User: I'm studying a minibinder, a small three-helix protein of 82 residues, modelled against the PTS cellobiose transporter subunit IIA from Secundilactobacillus. Here are the two starting sequences.
Target: MTADEEQQIVMQLILKSGKAQSQAMAAITAAKAGQMQVAADDMTEAEQQLAAGHQAQTDLLAEASGEDLAPSLLMVHAQDHLSMAMMAIELGKEIIDVYKRLNNPNNETK
Starting design: DEEDDIDYMIEALQNIAEWYDELVEALKDDPEELEKIKKKFRKKIEKMRKKFDENGGDFSELREAFEEIANFLLEALEKFKN

The two are predicted to dock like this:
């Protein structure tokens, strides 16, 4: 794999990470508006984007395993962006659960 | 009130995402320092999740945890951008 091919894959991973973060924020906006099914759908799509990014990274590392075993700084960078997107989804789910509780008063917190 | 707490959590999450990405870019040539920050960041998130799972619905404590995580990233970012 050439350095140009690696750089393009790294850029795609970073872009997928950013899209997943944006979809998680869109899910929160939908939950704030009371559109809980839209929020759930947006969050599912965000998780699917991250899963695709992780799979692409896993495939790339498997291709490199017989050559240079050390990941490049660019690939470590892509991992860092994917890690943030995962945490944004996890934190976003906590916020959506709060809205779910507020929008469903039968789940009281006496 | 609870709606204010949620608005603060949303703002904190937006800041967390933005400041983490800026830190990653600022430290892309220093992976050892970035890894130290990532360890502390993950530890704070784990503490928040454990506390919220145990307390079940204290929105003000959850907001404070989100703000603590955001402030940690802001302080780290200011250190390495100056």
């Amino acid at each position: 794999m050439t350095a140009d091919e690696e750089q393009q894959i790294v850029m795609q991973l970073i872009l997928k990470s950013g899209k997943a973060q944006s979809q998680a924020m869109a899910a929160i906006t939908a939950a704030k508006a009371g559109q809980m099914q839209v929020a759930a759908d947006d969050m599912t799509e965000a998780e699917q984007q991250l899963a695709a990014g992780h799979q692409a990274q896993t495939d790339l590392l498997a291709e490199a395993s017989g050559e240079d075993l050390a990941p490049s700084l660019l690939m470590v960078h892509a991992q860092d962006h994917l890690s943030m997107a995962m945490m944004a989804i996890e934190l976003g789910k906590e916020i959506i659960d709060v809205y779910k509780r507020l929008n469903n008063p039968n789940n009281e917190t006496k | 009130d609870e709606e204010d707490d949620i608005d603060y959590m949303i703002e904190a999450l937006q800041n967390i995402a933005e400041w983490y990405d800026e830190l990653v870019e600022a430290l892309k040539d220093d992976p050892e320092e970035l890894e130290k920050i990532k360890k502390k960041f993950r530890k704070k998130i784990e503490k928040m999740r454990k506390k919220f799972d145990e307390n079940g619905g204290d929105f003000s404590e959850l907001r404070e945890a989100f703000e603590e995580i955001a402030n940690f990233l802001l302080e780290a970012l200011e250190k390495f951008k100056n």
How does the binder sit?

Model: Helix 1 runs along the centre of the interface. Its I6, I10 and L13 form a greasy stripe against target M25, I28, L91, I95, V98 and Y99, while I16, A17 and Y20 meet target M84. F59 and F66 on helix 3 add more greasy surface. Charges frame it: binder D7 pairs with target K32, K38 with D80, and R49 with E90. Bear in mind that all the structures and binding effects we discuss are computed; none has been measured.

User: Round one combines D to E at position 21, L to F at position 34 and G to H at position 57. What happens?

Model: The predicted effect is strongly negative, so the current lead stays as it is. On helix 1, D21 hydrogen-bonds to target H81, whereas E21 only grazes H81 and Q21. F34 on helix 2 gains V76, and H57 in the loop gains a hydrogen bond to R101. The longer acid may suit the spot near H81 less well, but the three mutations can't be separated.

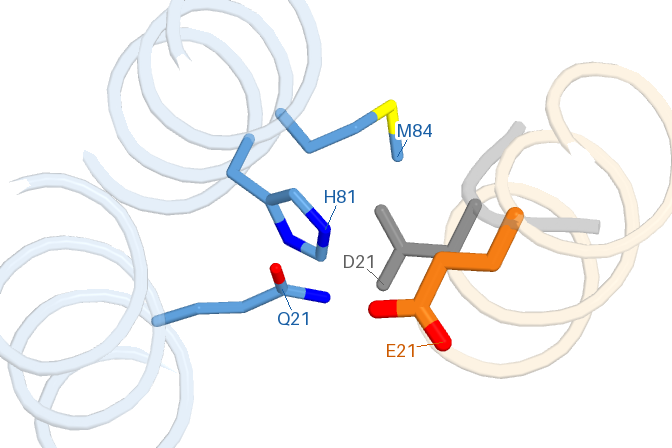
D to E at position 21, old side chain gray and new one orange, with target Q21, H81 and M84 in blue. Dashes in these pictures mark polar contacts in a single prediction; the description keeps to bonds found in a majority of the models.

User: The next round has I to Y at position 10, E to Q at position 25 and F to G at position 52.

Model: It falls far behind in the prediction, and none of it is kept. The model finds no placement it trusts, so there are no new contacts to read. In the current lead, helix 1's I10 packs against target I28, I95 and Y99, E25 touches H77 and H81, and helix 2's F52 covers E94. A bulkier, partly polar tyrosine may fit poorly in I10's greasy pocket, though glycine also strips away F52's whole side chain.

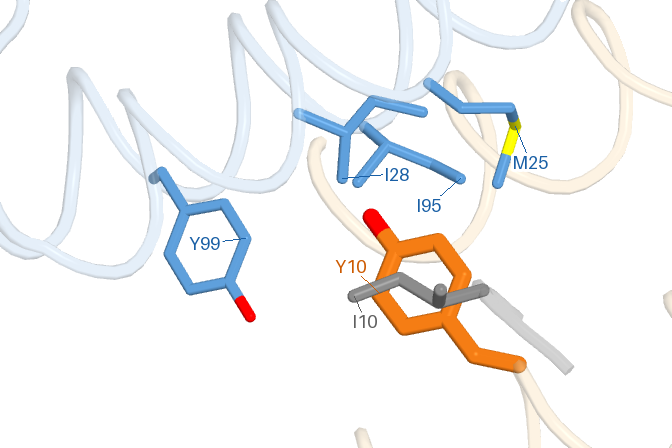
I to Y at position 10, laid onto the earlier design's pose, near target M25, I28, I95 and Y99.

User: What about L to Q at position 13, D to Q at position 21 and M to E at position 48?

Model: Predicted binding is much weaker, and the current lead holds. Again no reliable placement emerges. L13, mid-helix 1, normally packs against target M25, L91 and I95, and M48 on helix 2 also meets L91. Two greasy contacts become polar or charged here, a likely cost, although D21 changes as well.

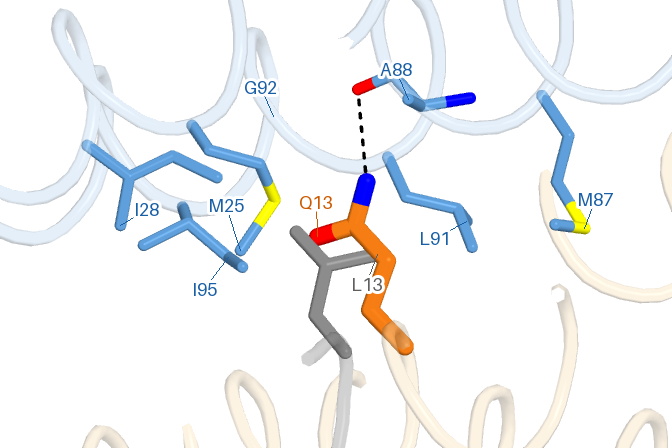
L to Q at position 13, with target M25, I28, M87, A88, L91, G92 and I95.

User: Now three on helix 1: I to L at position 10, Y to W at position 20 and V to H at position 24.

Model: The modelled interface deteriorates badly, so these are dropped. L10 keeps target I28 but loses I95 and Y99. W20 still packs on M84, and H24 swaps some packing for a hydrogen bond to D80. The whole pose shifts, and I6 loses L102. Leucine is as greasy as isoleucine, so its different shape may matter, but the bundle leaves that open.

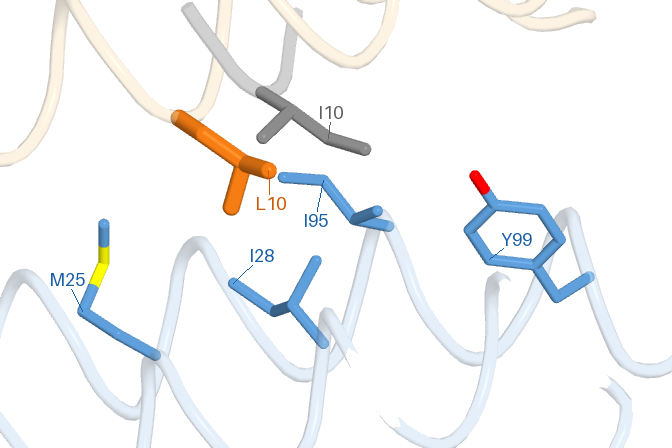
I to L at position 10, beside target M25, I28, I95 and Y99.

User: Try E to Q at position 2, E to R at position 25 and F to Y at position 52.

Model: This one comes out behind in the prediction, and the current lead is unchanged. Near the start of helix 1, Q2 merely brushes target L102, where E2 packs. R25 loses both H77 and H81. Y52 trades its packing on E94 for a hydrogen bond to D97. Replacing an acid with a base beside H81 plausibly removes a favourable partner, and one new hydrogen bond doesn't offset the combined losses.

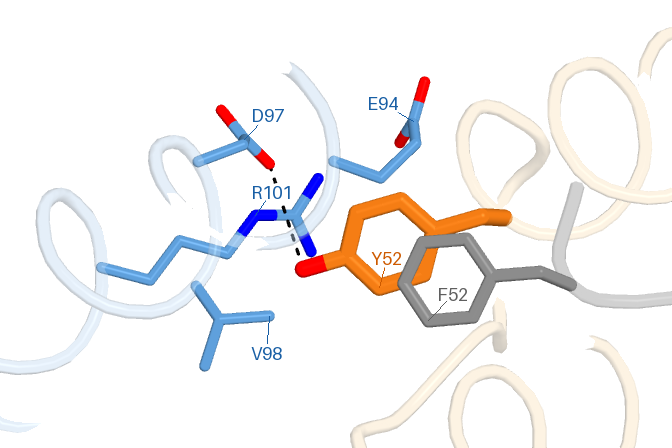
F to Y at position 52, with target E94, D97, V98 and R101.

User: And I to K at position 6, A to M at position 17 and F to V at position 66?

Model: The predicted effect is heavily negative; nothing carries over. The binder has no dependable placement. I6 sits on target V98, Y99 and L102, A17 on M84, and helix 3's F66 on L91 and I95. Putting a charged lysine into I6's greasy patch is the likeliest problem, but this round can't prove it.

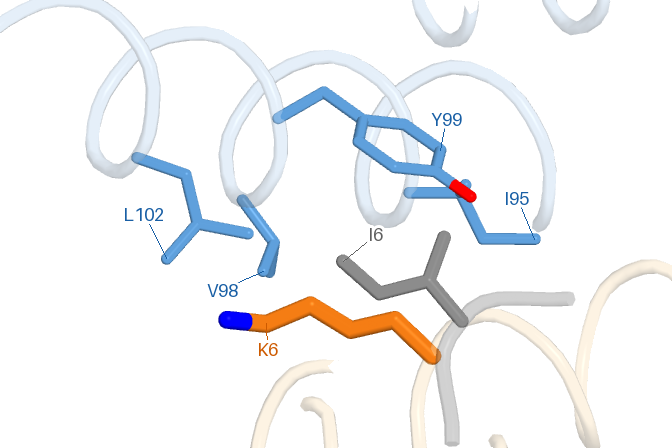
I to K at position 6, near target I95, V98, Y99 and L102.

User: Next come D to Q at position 21, K to E at position 28 and M to A at position 48.

Model: Predicted binding is weaker, so the current lead remains. Q21 leaves target H81 for M84, E28 in the loop hardly meets H77, and A48 no longer reaches L91. I45 picks up L91 instead, but K38 loses D80. Alanine is probably too short to do methionine's job at 48, one possible cause among three.

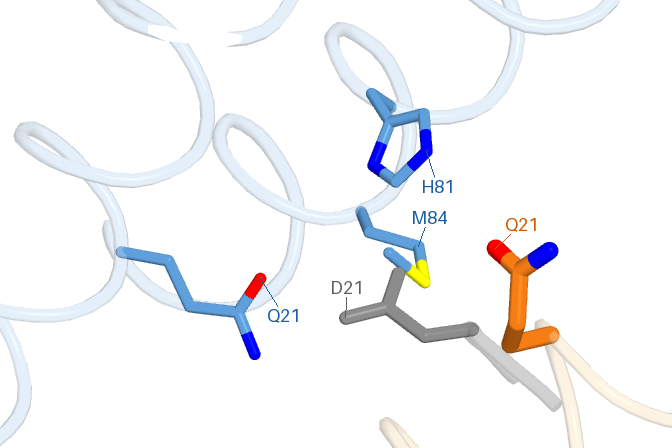
D to Q at position 21, with target Q21, H81 and M84.

User: How about D to E at position 21, L to A at position 34 and G to R at position 57?

Model: It lands far behind in the prediction and is discarded. The binder adopts a different pose, in which none of the three positions holds a steady target contact. L34 and G57 only graze the target beforehand, so the contacts don't show which mutation is responsible.

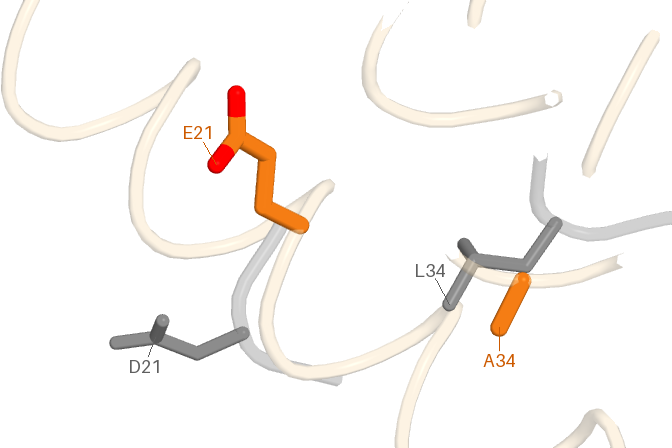
D to E at position 21 and L to A at position 34, with the old binder laid onto the new pose; no target residue is close enough to be drawn.

User: Then K to M at position 28, R to N at position 49 and F to I at position 59.

Model: The prediction barely moves, and the current lead is kept. M28 swaps target H77 for L73, and N49 gives up the salt bridge with E90. On helix 3, I59 still packs on V98 but not L102. Isoleucine keeps the greasy character V98 seems to accept, and new contacts from L62 and F66 to E94 may balance the losses.

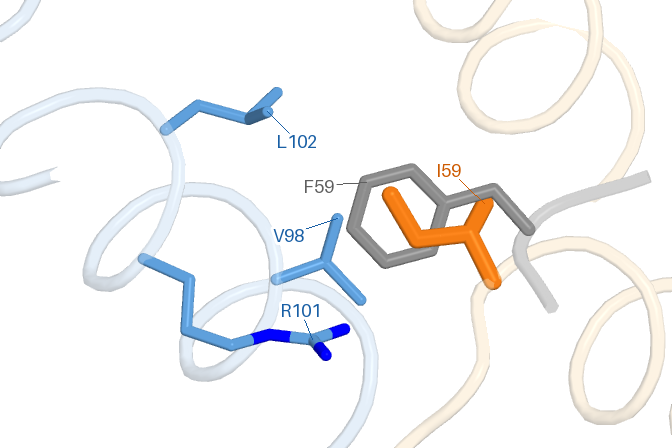
F to I at position 59, with target V98, R101 and L102.

User: This round pairs I to A at position 16 with F to Y at position 52 and F to Y at position 72.

Model: Predicted binding is stronger, so all three mutations join the current lead. Their own contacts don't explain it: A16 loses target M84, Y52 loses E94, and position 72 on helix 3 touches nothing before or after. Elsewhere K38 gains a hydrogen bond to S83, I45 reaches L91 and M48 reaches E94. A small rearrangement may be what helps.

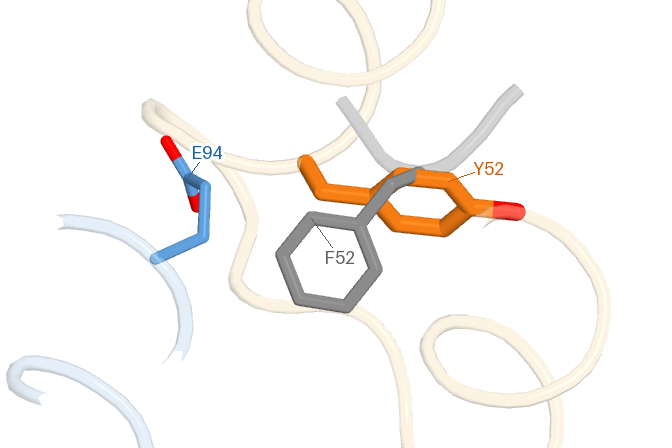
F to Y at position 52, beside target E94.

User: On that lead, what do K to E at position 28, K to R at position 38 and R to Q at position 42 do?

Model: They make the modelled interface much worse, and the current lead stands. R38 on helix 2 keeps the salt bridge with target D80 but packs on S83 instead of hydrogen-bonding to it. Q42 still covers M86, and E28 only skims L73. These modest changes don't account for so large a drop.

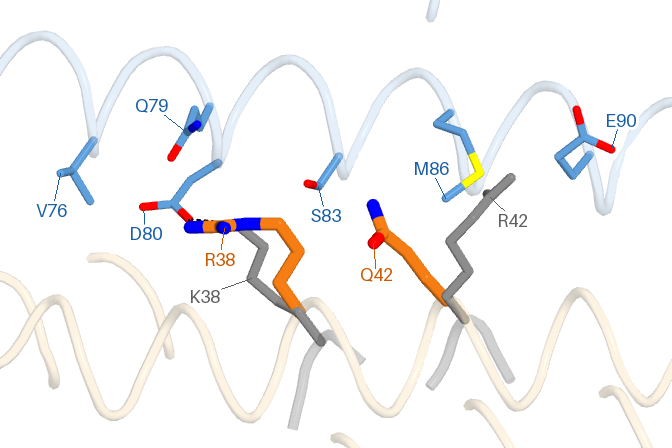
K to R at position 38 and R to Q at position 42, with target V76, Q79, D80, S83, M86 and E90.

User: Next, A to L at position 17, R to Q at position 42 and F to V at position 59.

Model: This set comes out ahead in the prediction and becomes part of the current lead. L17 spreads from target M84 onto M87 and A88 too. Q42 holds M86, while V59 keeps V98 but drops R101 and L102. R49 also gains a hydrogen bond to the backbone of E90. The larger greasy side chain at 17 probably helps, though it isn't tested alone.

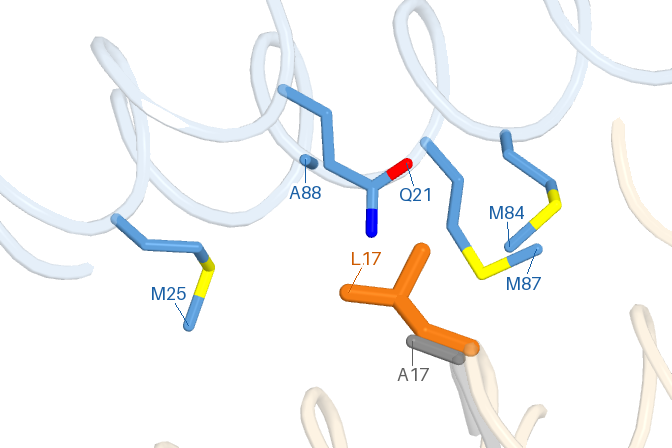
A to L at position 17, among target Q21, M25, M84, M87 and A88.

User: What of I to L at position 6, L to K at position 34 and F to M at position 41?

Model: The predicted effect is sharply negative, and the current lead doesn't change. No trustworthy placement is found. I6 packs on target V98 and Y99, and F41 on M86 and M87. All three replacements at those two positions and 34 go together, so the blame can't be assigned; leucine's different shape at 6 is only one candidate.

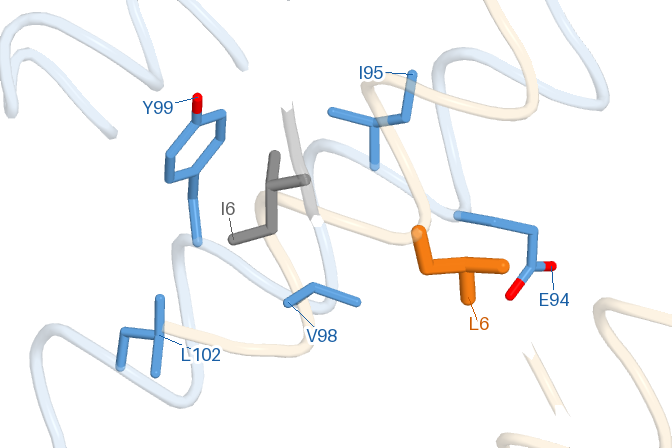
I to L at position 6, laid onto the earlier design's pose, near target E94, I95, V98, Y99 and L102.

User: And I to F at position 6, A to I at position 16 and G to Y at position 57?

Model: Far weaker predicted binding, so none is adopted. Once more the model settles on no placement. Phenylalanine may be too bulky for I6's site. G57's backbone also hydrogen-bonds to target R101 in the current lead, and a large side chain there could disturb the loop.

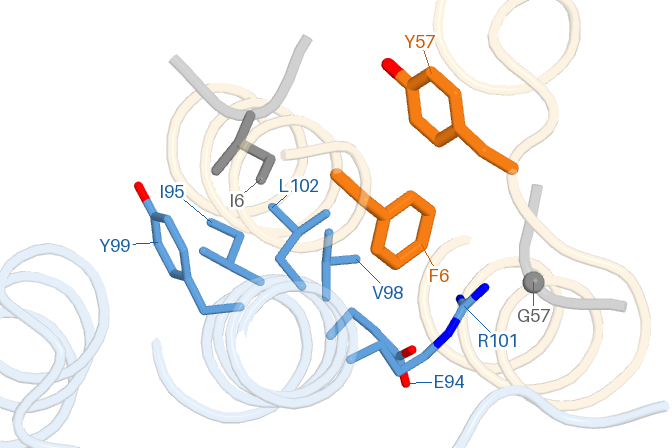
I to F at position 6 and G to Y at position 57, laid onto the earlier design's pose, with target E94, I95, V98, Y99, R101 and L102.

User: Consider D to N at position 30, K to R at position 38 and I to V at position 45.

Model: Essentially level in the prediction, so the current lead is retained. N30 touches nothing, as before. R38 packs on target S83, while V45 loses M86 and only grazes E90 and L91. The smaller valine likely reaches less far, but the set as a whole is tolerated.

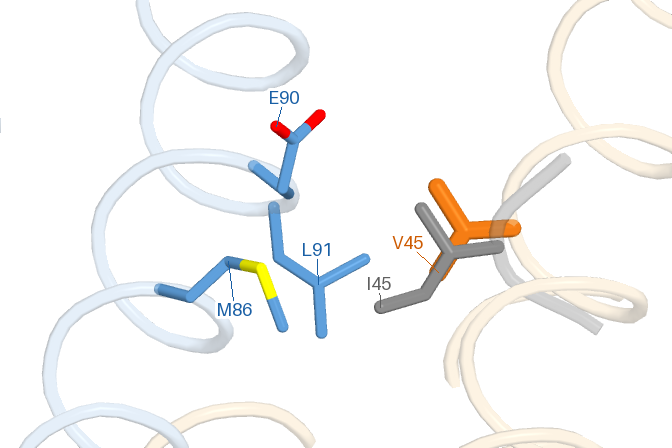
I to V at position 45, with target M86, E90 and L91.

User: How do L to I at position 34, R to A at position 49 and F to H at position 66 fare?

Model: They fall a long way behind in the prediction and aren't kept. A49 loses R49's salt bridges with target E90 and E94. H66 hydrogen-bonds to the backbone of L91 but loses E94 and I95. I34 grazes D80 just as L34 does. Losing a positive charge beside two acids is a plausible cost, as is a more polar ring at 66.

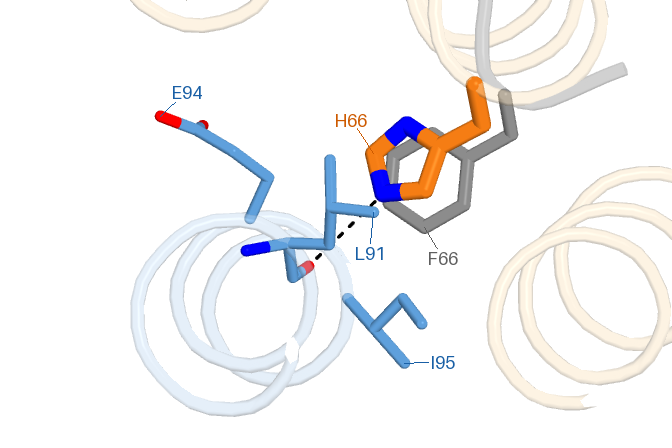
F to H at position 66, with target L91, E94 and I95.

User: So which design is best overall, and what does it teach?

Model: The best is the lead from the round with L17, Q42 and V59, which also carries A16, Y52 and Y72. Its predicted binding is far stronger than the starting design's.
Best design: DEEDDIDYMIEALQNALEWYDELVEALKDDPEELEKIKKKFQKKIEKMRKKYDENGGDVSELREAFEEIANYLLEALEKFKN

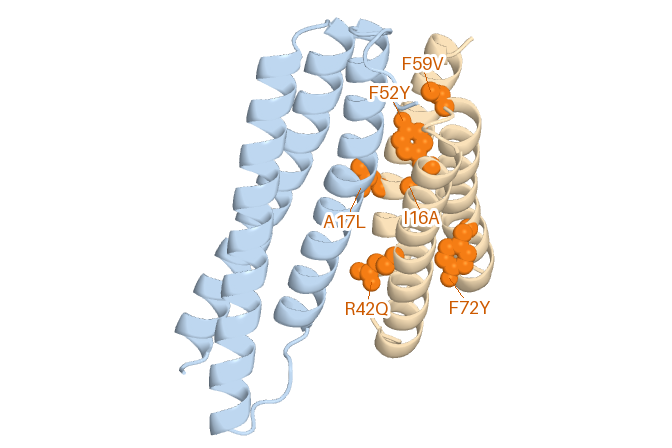
The whole complex, target pale blue and binder pale orange, with the side chains that differ from the start as orange spheres.

The predictions favor a greasy helix 1 as the core. Isoleucine looks best kept at 6 and 10, since every replacement tried there sits in a heavily losing set, and leucine at 13 has similar, thinner support. Leucine at 17 suits the target's M84, M87 and A88. On helix 3, F66 is worth keeping against L91 and I95, whereas 59 accepts isoleucine or valine against V98.

At the edges, charge should complement the target: D7 faces K32, and R49 faces E90 and E94. R49's value is less certain, because asparagine there appears in a set that breaks even. Methionine at 48 seems preferable to alanine or glutamate near L91. Position 52 depends on its companions, as tyrosine appears in both a losing and a winning set.

What the predictions advise against is polar or charged side chains in the greasy core, and bulk at 57. Changes at 21 and 34 also keep losing, but always in company, and 34 hardly touches the target, so caution there rests on pattern rather than a clear mechanism.